# Fitting a nanobody to a Halieaceae carrier domain

A protein surface that mixes hydrocarbon with polar groups poses a double problem: a binder must cover the oily side chains without stranding hydroxyls and backbone amides away from water. The target here, a carrier domain-containing protein from Halieaceae, presented such a surface, with serines among leucine, valine, methionine and proline. All structures and outcomes were computed, and none was measured experimentally.

Target sequence: MADYQSCLAFLCELLQKYNRKRVMINENTGLVTDLGLSSLEVMEVIEQIEDHYDISIPLNILPDVNTVADLARKIRDINS

Starting nanobody: EVQLVESGGGLVQAGGSLRLSCVASGIILYDDLMAWYRQPPGNERDWVATIIGDDTYYADSVKGRFTVSRDNAKNTLYLQMNSLEPEDTATYYCWDLVRQIWGQGTLVTVSS

Predicted complex (target, then binder):
Amino acid sequence: MADYQSCLAFLCELLQKYNRKRVMINENTGLVTDLGLSSLEVMEVIEQIEDHYDISIPLNILPDVNTVADLARKIRDINS
Amino acid sequence: EVQLVESGGGLVQAGGSLRLSCVASGIILYDDLMAWYRQPPGNERDWVATIIGDDTYYADSVKGRFTVSRDNAKNTLYLQMNSLEPEDTATYYCWDLVRQIWGQGTLVTVSS
Repeated sequence: MADYQSCLAFLCELLQKYNRKRVMINENTGLVTDLGLSSLEVMEVIEQIEDHYDISIPLNILPDVNTVADLARKIRDINS
Repeated sequence: EVQLVESGGGLVQAGGSLRLSCVASGIILYDDLMAWYRQPPGNERDWVATIIGDDTYYADSVKGRFTVSRDNAKNTLYLQMNSLEPEDTATYYCWDLVRQIWGQGTLVTVSS
């Protein structure tokens, strides 16, 4: 749980750079559906996550990731 | 409302080739991430290939045999499949990240 919470905190802070709509960013926030990220912005976010954690995020998970929570869980699972 | 429709699947002998098409009913942006996935009979969906802009990415199992491409004038994503193996048998789906939509799938059967 601590790993999930730290991932969540990092993601919420990172995603503020893309918060054009000034929505509250929490674990239920949709990357595309709520924040309206473009394909390029999604890949930029992934690259920043990969650099921060020194990991590779496989492309097979993209269709399964809608919310911040979904992404945090995938990061946690890769680091476990 | 944008829809994706795959076509070009069928029965082919091992070593053969097929080209799949995915036609969008709306405008596909150059920077949209589009991808091919496949679901073998009785198995989970696997990633095959991705295109974003001019950049292409492939699963290890298909590198050198499959080529993804896009014709934005036709709103169409392609998957050229060469040197097909029986293990490539699956229903192939296209997916659009920005729109969060899937096509209905097209079946590819590779016989030995």

Residues are numbered sequentially along each chain, not by an antibody convention. In the starting model, the binder's Leu33 and Leu97 lay against the target's Ser39–Met43 helix, while its Tyr37, Trp47, Tyr57, Trp95 and Trp102 covered the target's Leu59–Pro63 segment. Each variant was made by mutating the best binder so far, the incumbent, and was compared with it.

## 1. p.Ile52Met + p.Val98Glu

The binder's Ile52 in CDR2 grazed target Leu40 and Met43, and Val98 in CDR3 grazed target Val32 and Ser39. Together, the mutations produced a predicted gain in binding, and the variant became the incumbent.

Met52 settled against target Ser39, Leu40 and Met43. Glu98 lay along target Ser38 and Ser39, hydrogen-bonding to the latter's backbone and side chain. A flexible nonpolar chain suits the first patch and a carboxylate the second, so either may have helped.

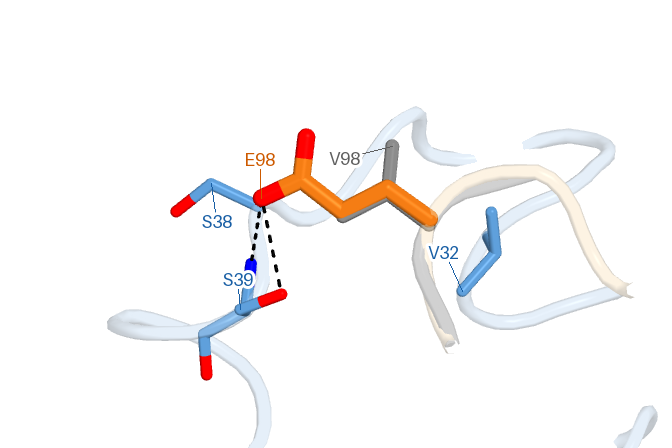
The p.Val98Glu mutation, old side chain gray and new orange, with target Val32, Ser38 and Ser39 in blue. Throughout, dashed lines are the polar contacts of just the one model drawn; the text goes by what most predictions agree on, which may be fewer bonds.

## 2. p.Leu33Gln

Leu33, in the binder's CDR1, touched target Met43 and hydrogen-bonded through its backbone to target Ser39. With glutamine there, predicted binding went down sharply.

No reliable complex emerged. A polar amide was probably a poor partner for the nonpolar methionine.

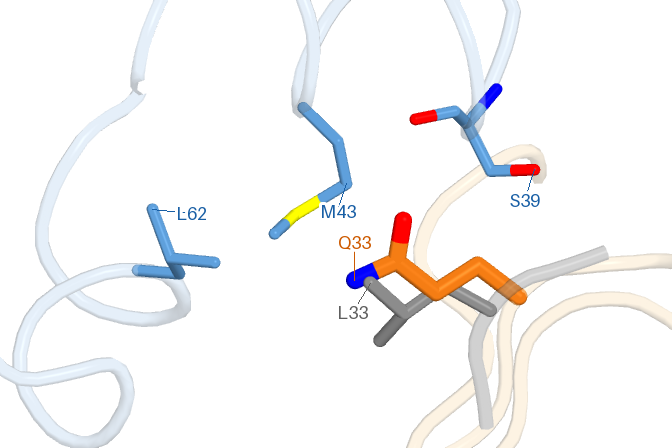
The p.Leu33Gln mutation with target Ser39, Met43 and Leu62.

## 3. p.Asp32Glu + p.Leu33Val + p.Glu98Tyr

The binder's Asp32 in CDR1, Leu33 and Glu98 all hydrogen-bonded to target Ser39, and Leu33 also met target Met43. When these mutations were introduced, modelled binding was greatly weakened.

The binder could not be placed with confidence. Shortening residue 33 and removing the carboxylate at 98 were both plausible causes.

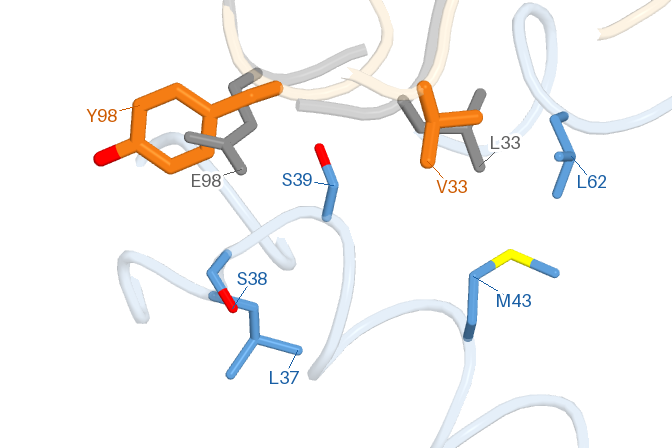
The p.Glu98Tyr and p.Leu33Val mutations with target Leu37, Ser38, Ser39, Met43 and Leu62.

## 4. p.Thr50Ser + p.Leu97Tyr + p.Glu98Arg

The binder's Thr50 in CDR2 brushed target Leu59, Leu97 in CDR3 rested on target Ser39 and Val42, and Glu98 bonded to that serine. The prediction was a large regression from the incumbent.

Ser50 remained marginal. Tyr97 additionally reached target Val32 and Ser38 and hydrogen-bonded to the target's Leu37 backbone. Arg98, however, only skimmed target Val32, and binder Leu33 left target Met43. The losses apparently outweighed tyrosine's new contacts.

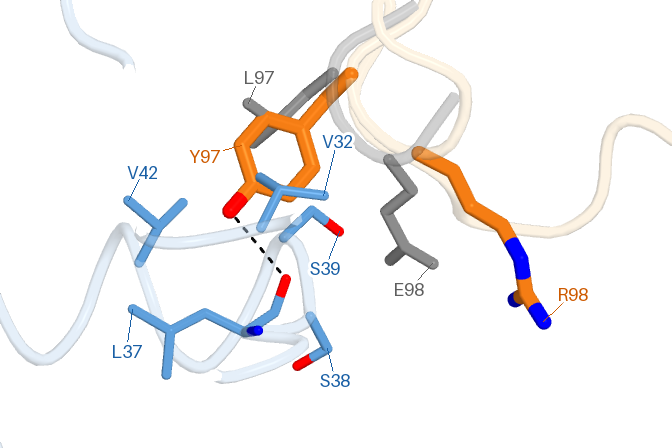
The p.Leu97Tyr and p.Glu98Arg mutations with target Val32, Leu37, Ser38, Ser39 and Val42.

## 5. p.Asp31Asn + p.Glu98Trp

Asp31, in the binder's CDR1, lay at the fringe of target Ser39, which Glu98 engaged directly. Once both were replaced, the predicted interaction weakened.

Asn31 stayed peripheral, while Trp98 spread over target Val32, Gly36, Leu37 and Ser38. Broad aromatic contact seemed not to repay the lost hydrogen bonds.

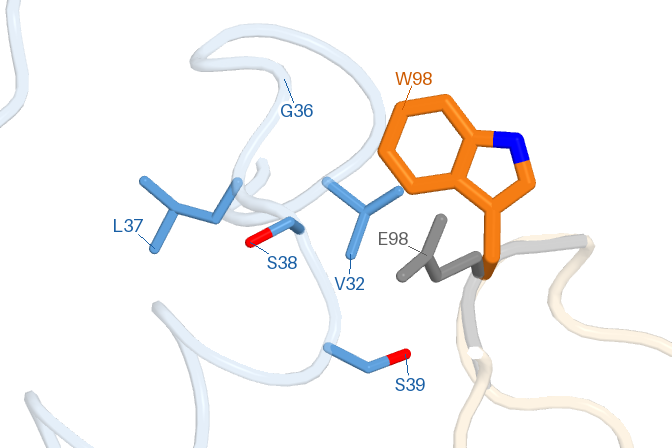
The p.Glu98Trp mutation with target Val32, Gly36, Leu37, Ser38 and Ser39.

## 6. p.Asp32Ile + p.Met52Val + p.Glu98Ser

The binder's Asp32 and Glu98 bonded to target Ser39, and Met52 covered target Ser39, Leu40 and Met43. Relative to the incumbent, computed binding deteriorated severely.

Ile32 and Val52 kept only glancing contact with their former partners, and Ser98 merely brushed target Val32. Polar and nonpolar contacts faded together, so no single mutation could be blamed.

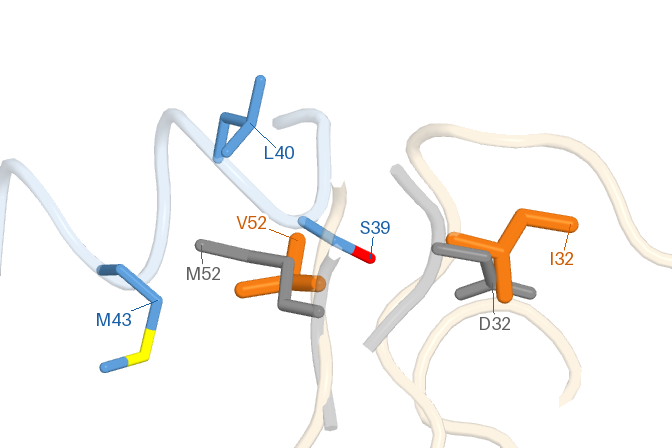
The p.Met52Val and p.Asp32Ile mutations with target Ser39, Leu40 and Met43.

## 7. p.Met52Tyr + p.Tyr57Val + p.Gln100Val

The binder's Met52 covered target Ser39, Leu40 and Met43, Tyr57 in CDR2 leaned on target Leu59, and Gln100 in CDR3 grazed target Val32. These mutations produced a large predicted loss in binding.

Val100 met target Val32 more fully, but Tyr52 missed target Met43 and Val57 hardly reached target Leu59. That leucine also lost binder Trp47, and binder Tyr37 moved its hydrogen bond from the Leu59 backbone to that of target Asn60. Poorer coverage of nonpolar surface was a likely cause.

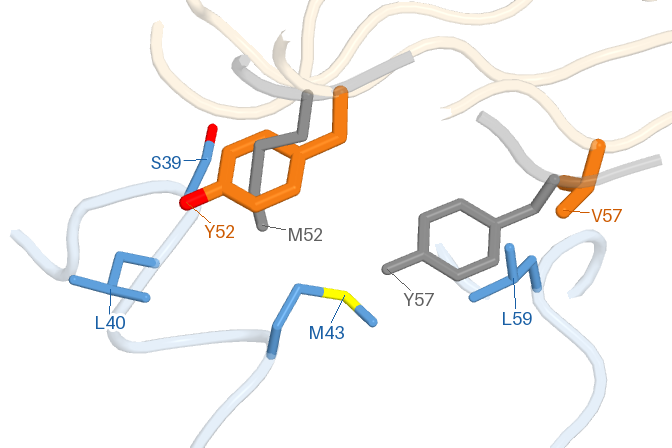
The p.Met52Tyr and p.Tyr57Val mutations with target Ser39, Leu40, Met43 and Leu59.

## 8. p.Asp32Glu

The binder's Asp32 hydrogen-bonded to target Ser39. With the side chain lengthened by a methylene, predicted binding went up, and this variant became the incumbent.

Glu32 gave up the bond and only grazed the serine, so the contacts did not explain the gain. The result did suggest that variant 3 had suffered from its other mutations.

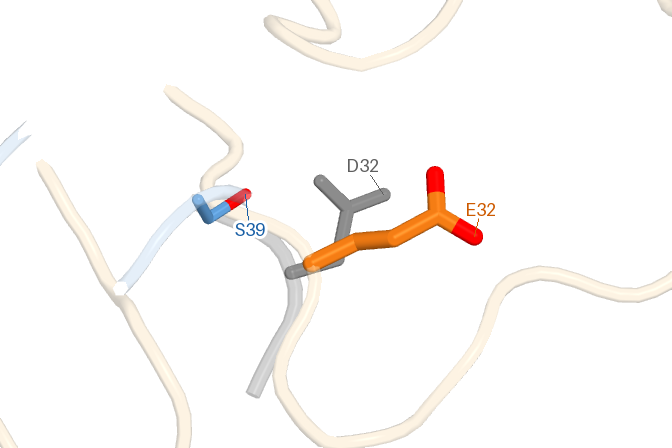
The p.Asp32Glu mutation with target Ser39.

## 9. p.Leu97Ile + p.Glu98Asp

The binder's Leu97 rested on target Ser39 and Val42, beside Glu98 and its bonds to Ser39. When both were exchanged for close relatives, predicted binding was greatly weakened.

Modelling gave no dependable arrangement. Aspartate keeps the charge but has less reach, and isoleucine branches nearer the backbone; either might have spoiled the fit.

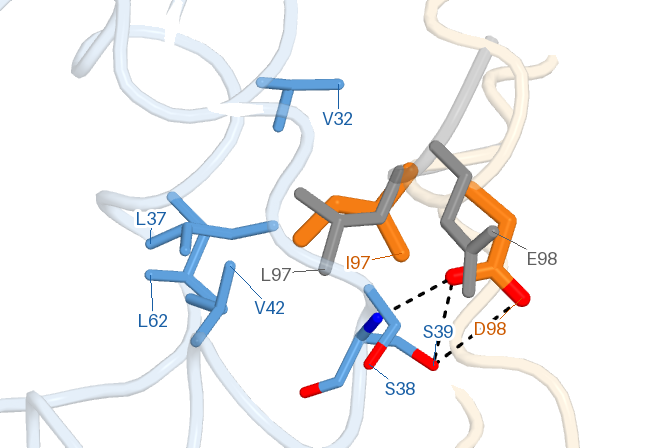
The p.Glu98Asp and p.Leu97Ile mutations with target Val32, Leu37, Ser38, Ser39, Val42 and Leu62.

## 10. p.Leu33Ile + p.Leu97Phe

The binder's Leu33 and Leu97 flanked target Ser39, touching target Met43 and Val42 respectively. The computed result was a regression from the incumbent.

Ile33 kept the backbone hydrogen bond and lay against target Ser39, Met43 and Leu62, while Phe97 added target Val32. However, binder Trp47 left target Leu59, and binder Tyr37 again switched to the target's Asn60 backbone. Local gains may have shifted the binder at a cost elsewhere.

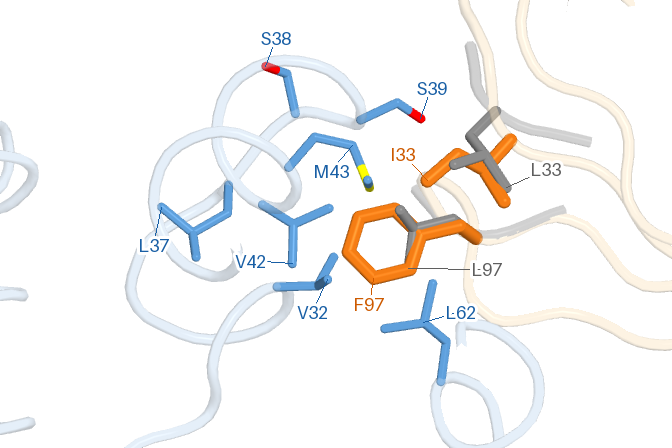
The p.Leu97Phe and p.Leu33Ile mutations with target Val32, Leu37, Ser38, Ser39, Val42, Met43 and Leu62.

## 11. p.Tyr57Phe

By now the binder's Tyr57 only skimmed target Leu59. Once its hydroxyl was removed, the predicted interaction persisted essentially unaltered, and the incumbent stayed.

Phe57 made the same light contact, suggesting that the hydroxyl contributed little.

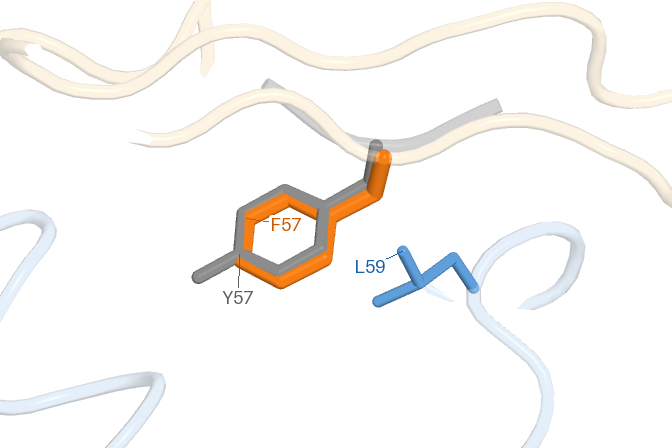
The p.Tyr57Phe mutation with target Leu59.

## 12. p.Met52Ile + p.Glu98Pro

The binder's Met52 lay on target Ser39 and Met43, and Glu98 on target Ser38 and Ser39. Against the incumbent, modelled binding deteriorated sharply.

Ile52 lost target Met43, Pro98 only grazed target Val32 and Ser39, and binder Tyr37 slipped off target Asn60. Binder Glu32 gained hydrogen bonds to target Ser39, apparently without compensating. Proline cannot accept such bonds through its side chain and may also have constrained CDR3.

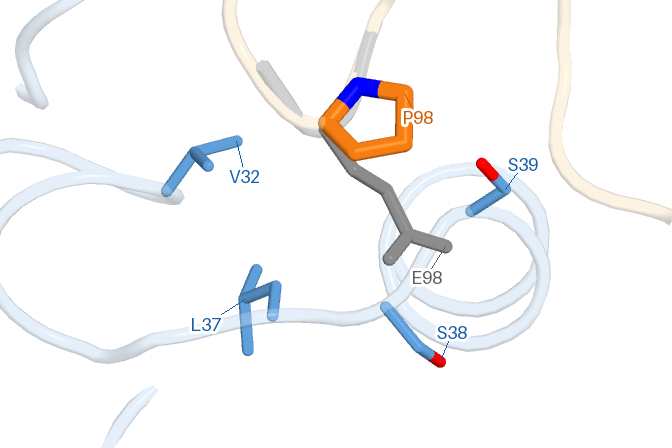
The p.Glu98Pro mutation with target Val32, Leu37, Ser38 and Ser39.

## 13. p.Tyr57Phe + p.Glu98Ser + p.Gln100Thr

The binder's Tyr57 brushed target Leu59, Glu98 held target Ser39, and Gln100 now rested on target Val32. The combination produced a large loss in predicted binding.

Phe57 drifted out of contact, while Thr100 kept target Val32. Ser98 hydrogen-bonded to target Ser39 but lacked glutamate's packing and its bond to the backbone. Since p.Tyr57Phe alone was neutral, the shortened residue 98 was the leading suspect.

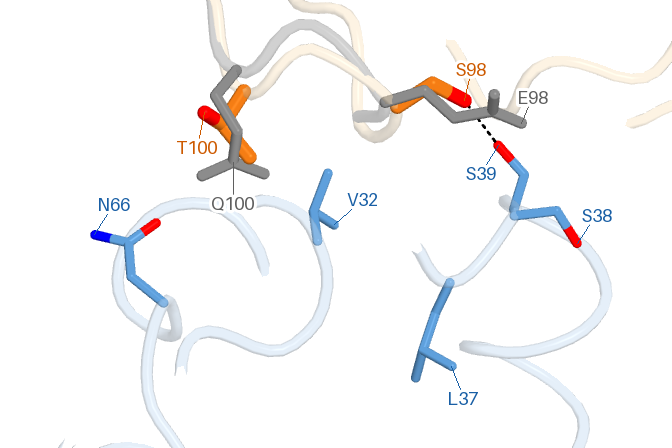
The p.Glu98Ser and p.Gln100Thr mutations with target Val32, Leu37, Ser38, Ser39 and Asn66.

## 14. p.Thr50Ser

The binder's Thr50 just reached target Leu59. With serine in its place, predicted binding stayed about level, and the incumbent was retained.

Ser50 had no persistent partner, and binder Leu97 eased off target Ser39. Neither contact appeared to matter much.

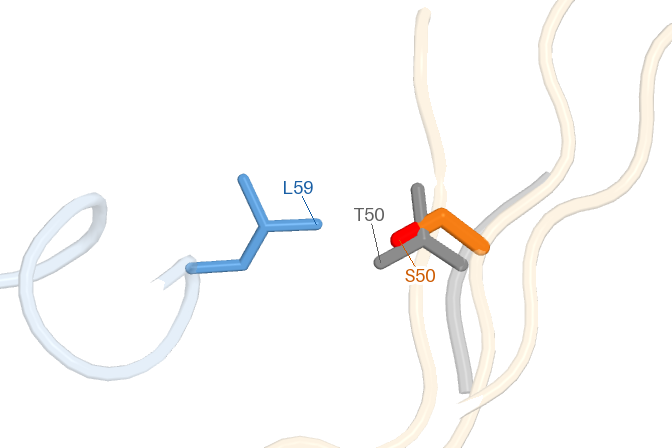
The p.Thr50Ser mutation with target Leu59.

## 15. p.Leu33Lys + p.Leu97Phe + p.Gln100Arg

The binder's Leu33 met target Ser39 and Met43, Leu97 met target Ser39 and Val42, and Gln100 met target Val32. When these mutations were introduced, computed binding was severely weakened.

No trustworthy complex was obtained. Lysine put a charge where glutamine had already been unfavorable, although the other mutations may have contributed.

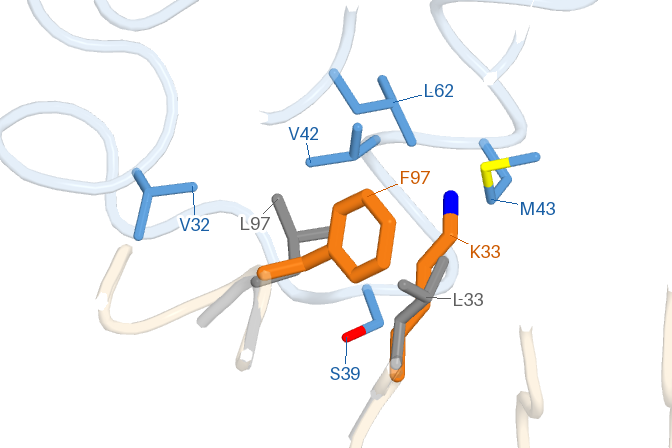
The p.Leu97Phe and p.Leu33Lys mutations, laid onto the incumbent's pose, with target Val32, Ser39, Val42, Met43 and Leu62.

## 16. p.Glu98Leu

The binder's Glu98 lay against target Ser38 and bonded to the backbone and hydroxyl of target Ser39. Leucine gave a predicted regression from the incumbent.

Leu98 touched target Val32 and Ser38 but formed no hydrogen bonds, although binder Glu32 picked one up with target Ser39. This single mutation supported the inference that the carboxylate was worth more than nonpolar contact here.

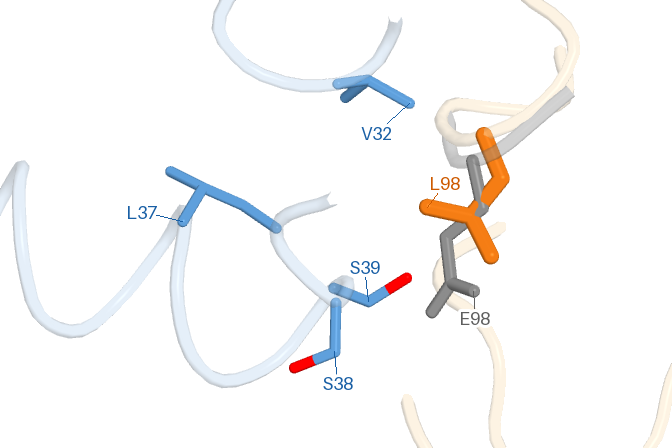
The p.Glu98Leu mutation with target Val32, Leu37, Ser38 and Ser39.

## 17. p.Leu29Asp + p.Tyr30Asn + p.Leu33Phe

In the binder's CDR1, Leu29 and Tyr30 had no lasting target partners, whereas Leu33 engaged target Ser39 and Met43. Once all were replaced, the predicted interaction strengthened, giving a new incumbent.

Asp29 and Asn30 stayed clear of the target. Phe33 kept the backbone hydrogen bond and spanned target Met43, Leu59 and Leu62, while binder Leu97 released target Ser39. A ring bridging both helical segments was a plausible source of the gain, though it was not tested alone.

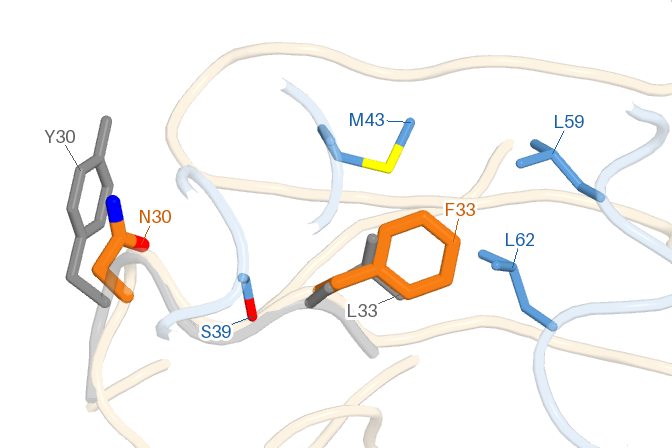
The p.Leu33Phe and p.Tyr30Asn mutations with target Ser39, Met43, Leu59 and Leu62.

## 18. p.Leu97Phe

The binder's Leu97 now rested only on target Val42. With phenylalanine there, modelled binding deteriorated greatly.

Phe97 added target Val32 and Ser39, but the binder's framework Arg45 lost its contact with target Pro63 and its salt bridge to target Asp64. The bulkier ring probably pushed the partners out of register.

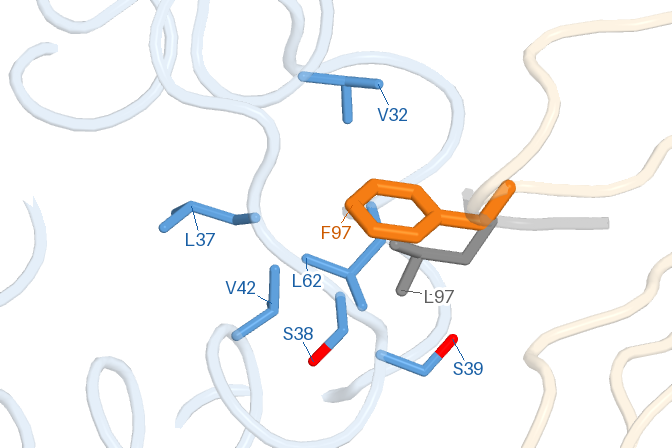
The p.Leu97Phe mutation with target Val32, Leu37, Ser38, Ser39, Val42 and Leu62.

## 19. p.Glu32Thr + p.Phe33Leu

The binder's Glu32 grazed target Ser39, and Phe33 spanned target Met43, Leu59 and Leu62. The mutations produced a predicted loss in binding.

Thr32 remained marginal. Leu33 kept target Met43 and the backbone bond to target Ser39 but reached neither leucine. This again pointed to the ring, although the change at 32 could have contributed.

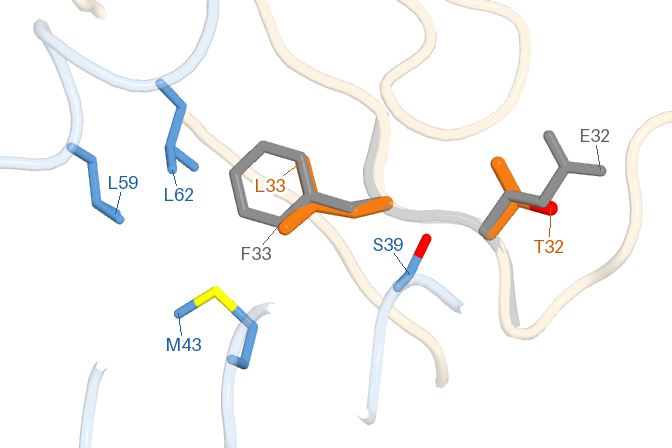
The p.Phe33Leu and p.Glu32Thr mutations with target Ser39, Met43, Leu59 and Leu62.

## The final design and what the target asks for

Variant 17 was the best overall, with a confidently modelled interface and far better predicted binding than the starting nanobody. It carried p.Leu29Asp + p.Tyr30Asn + p.Asp32Glu + p.Leu33Phe + p.Ile52Met + p.Val98Glu.

Final sequence: EVQLVESGGGLVQAGGSLRLSCVASGIIDNDEFMAWYRQPPGNERDWVATIMGDDTYYADSVKGRFTVSRDNAKNTLYLQMNSLEPEDTATYYCWDLERQIWGQGTLVTVSS

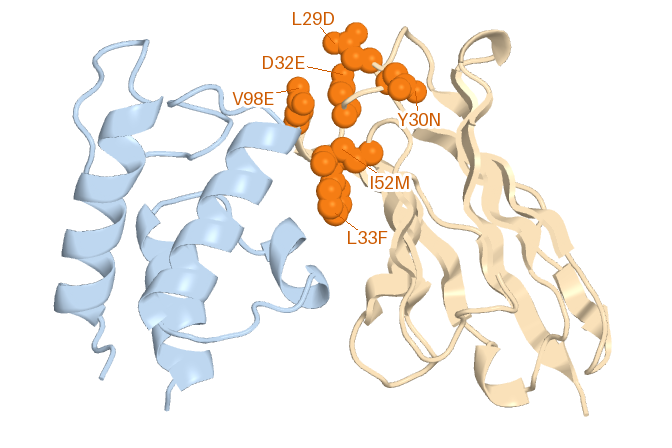
The whole final complex, target pale blue and binder pale orange, with side chains that differ from the start as orange spheres.

The predictions favored glutamate at binder position 98, long enough to engage both the backbone and the hydroxyl of target Ser39. Around it they favored nonpolar side chains: phenylalanine at 33 across target Met43, Leu59 and Leu62, methionine at 52 against target Met43, and leucine at 97 on target Val42. Glutamate was preferred to aspartate at 32 for no evident reason, while conservative changes at 50 and 57 made little difference.

The binder's Tyr37, Arg45, Trp47, Trp95 and Trp102, never mutated, carried the rest of the interface along target Leu59 to Asp64. The predictions argued against polar or charged side chains at 33, aromatic rings at 97, every tested replacement for Glu98, and extra contacts gained by disturbing the framework's fit.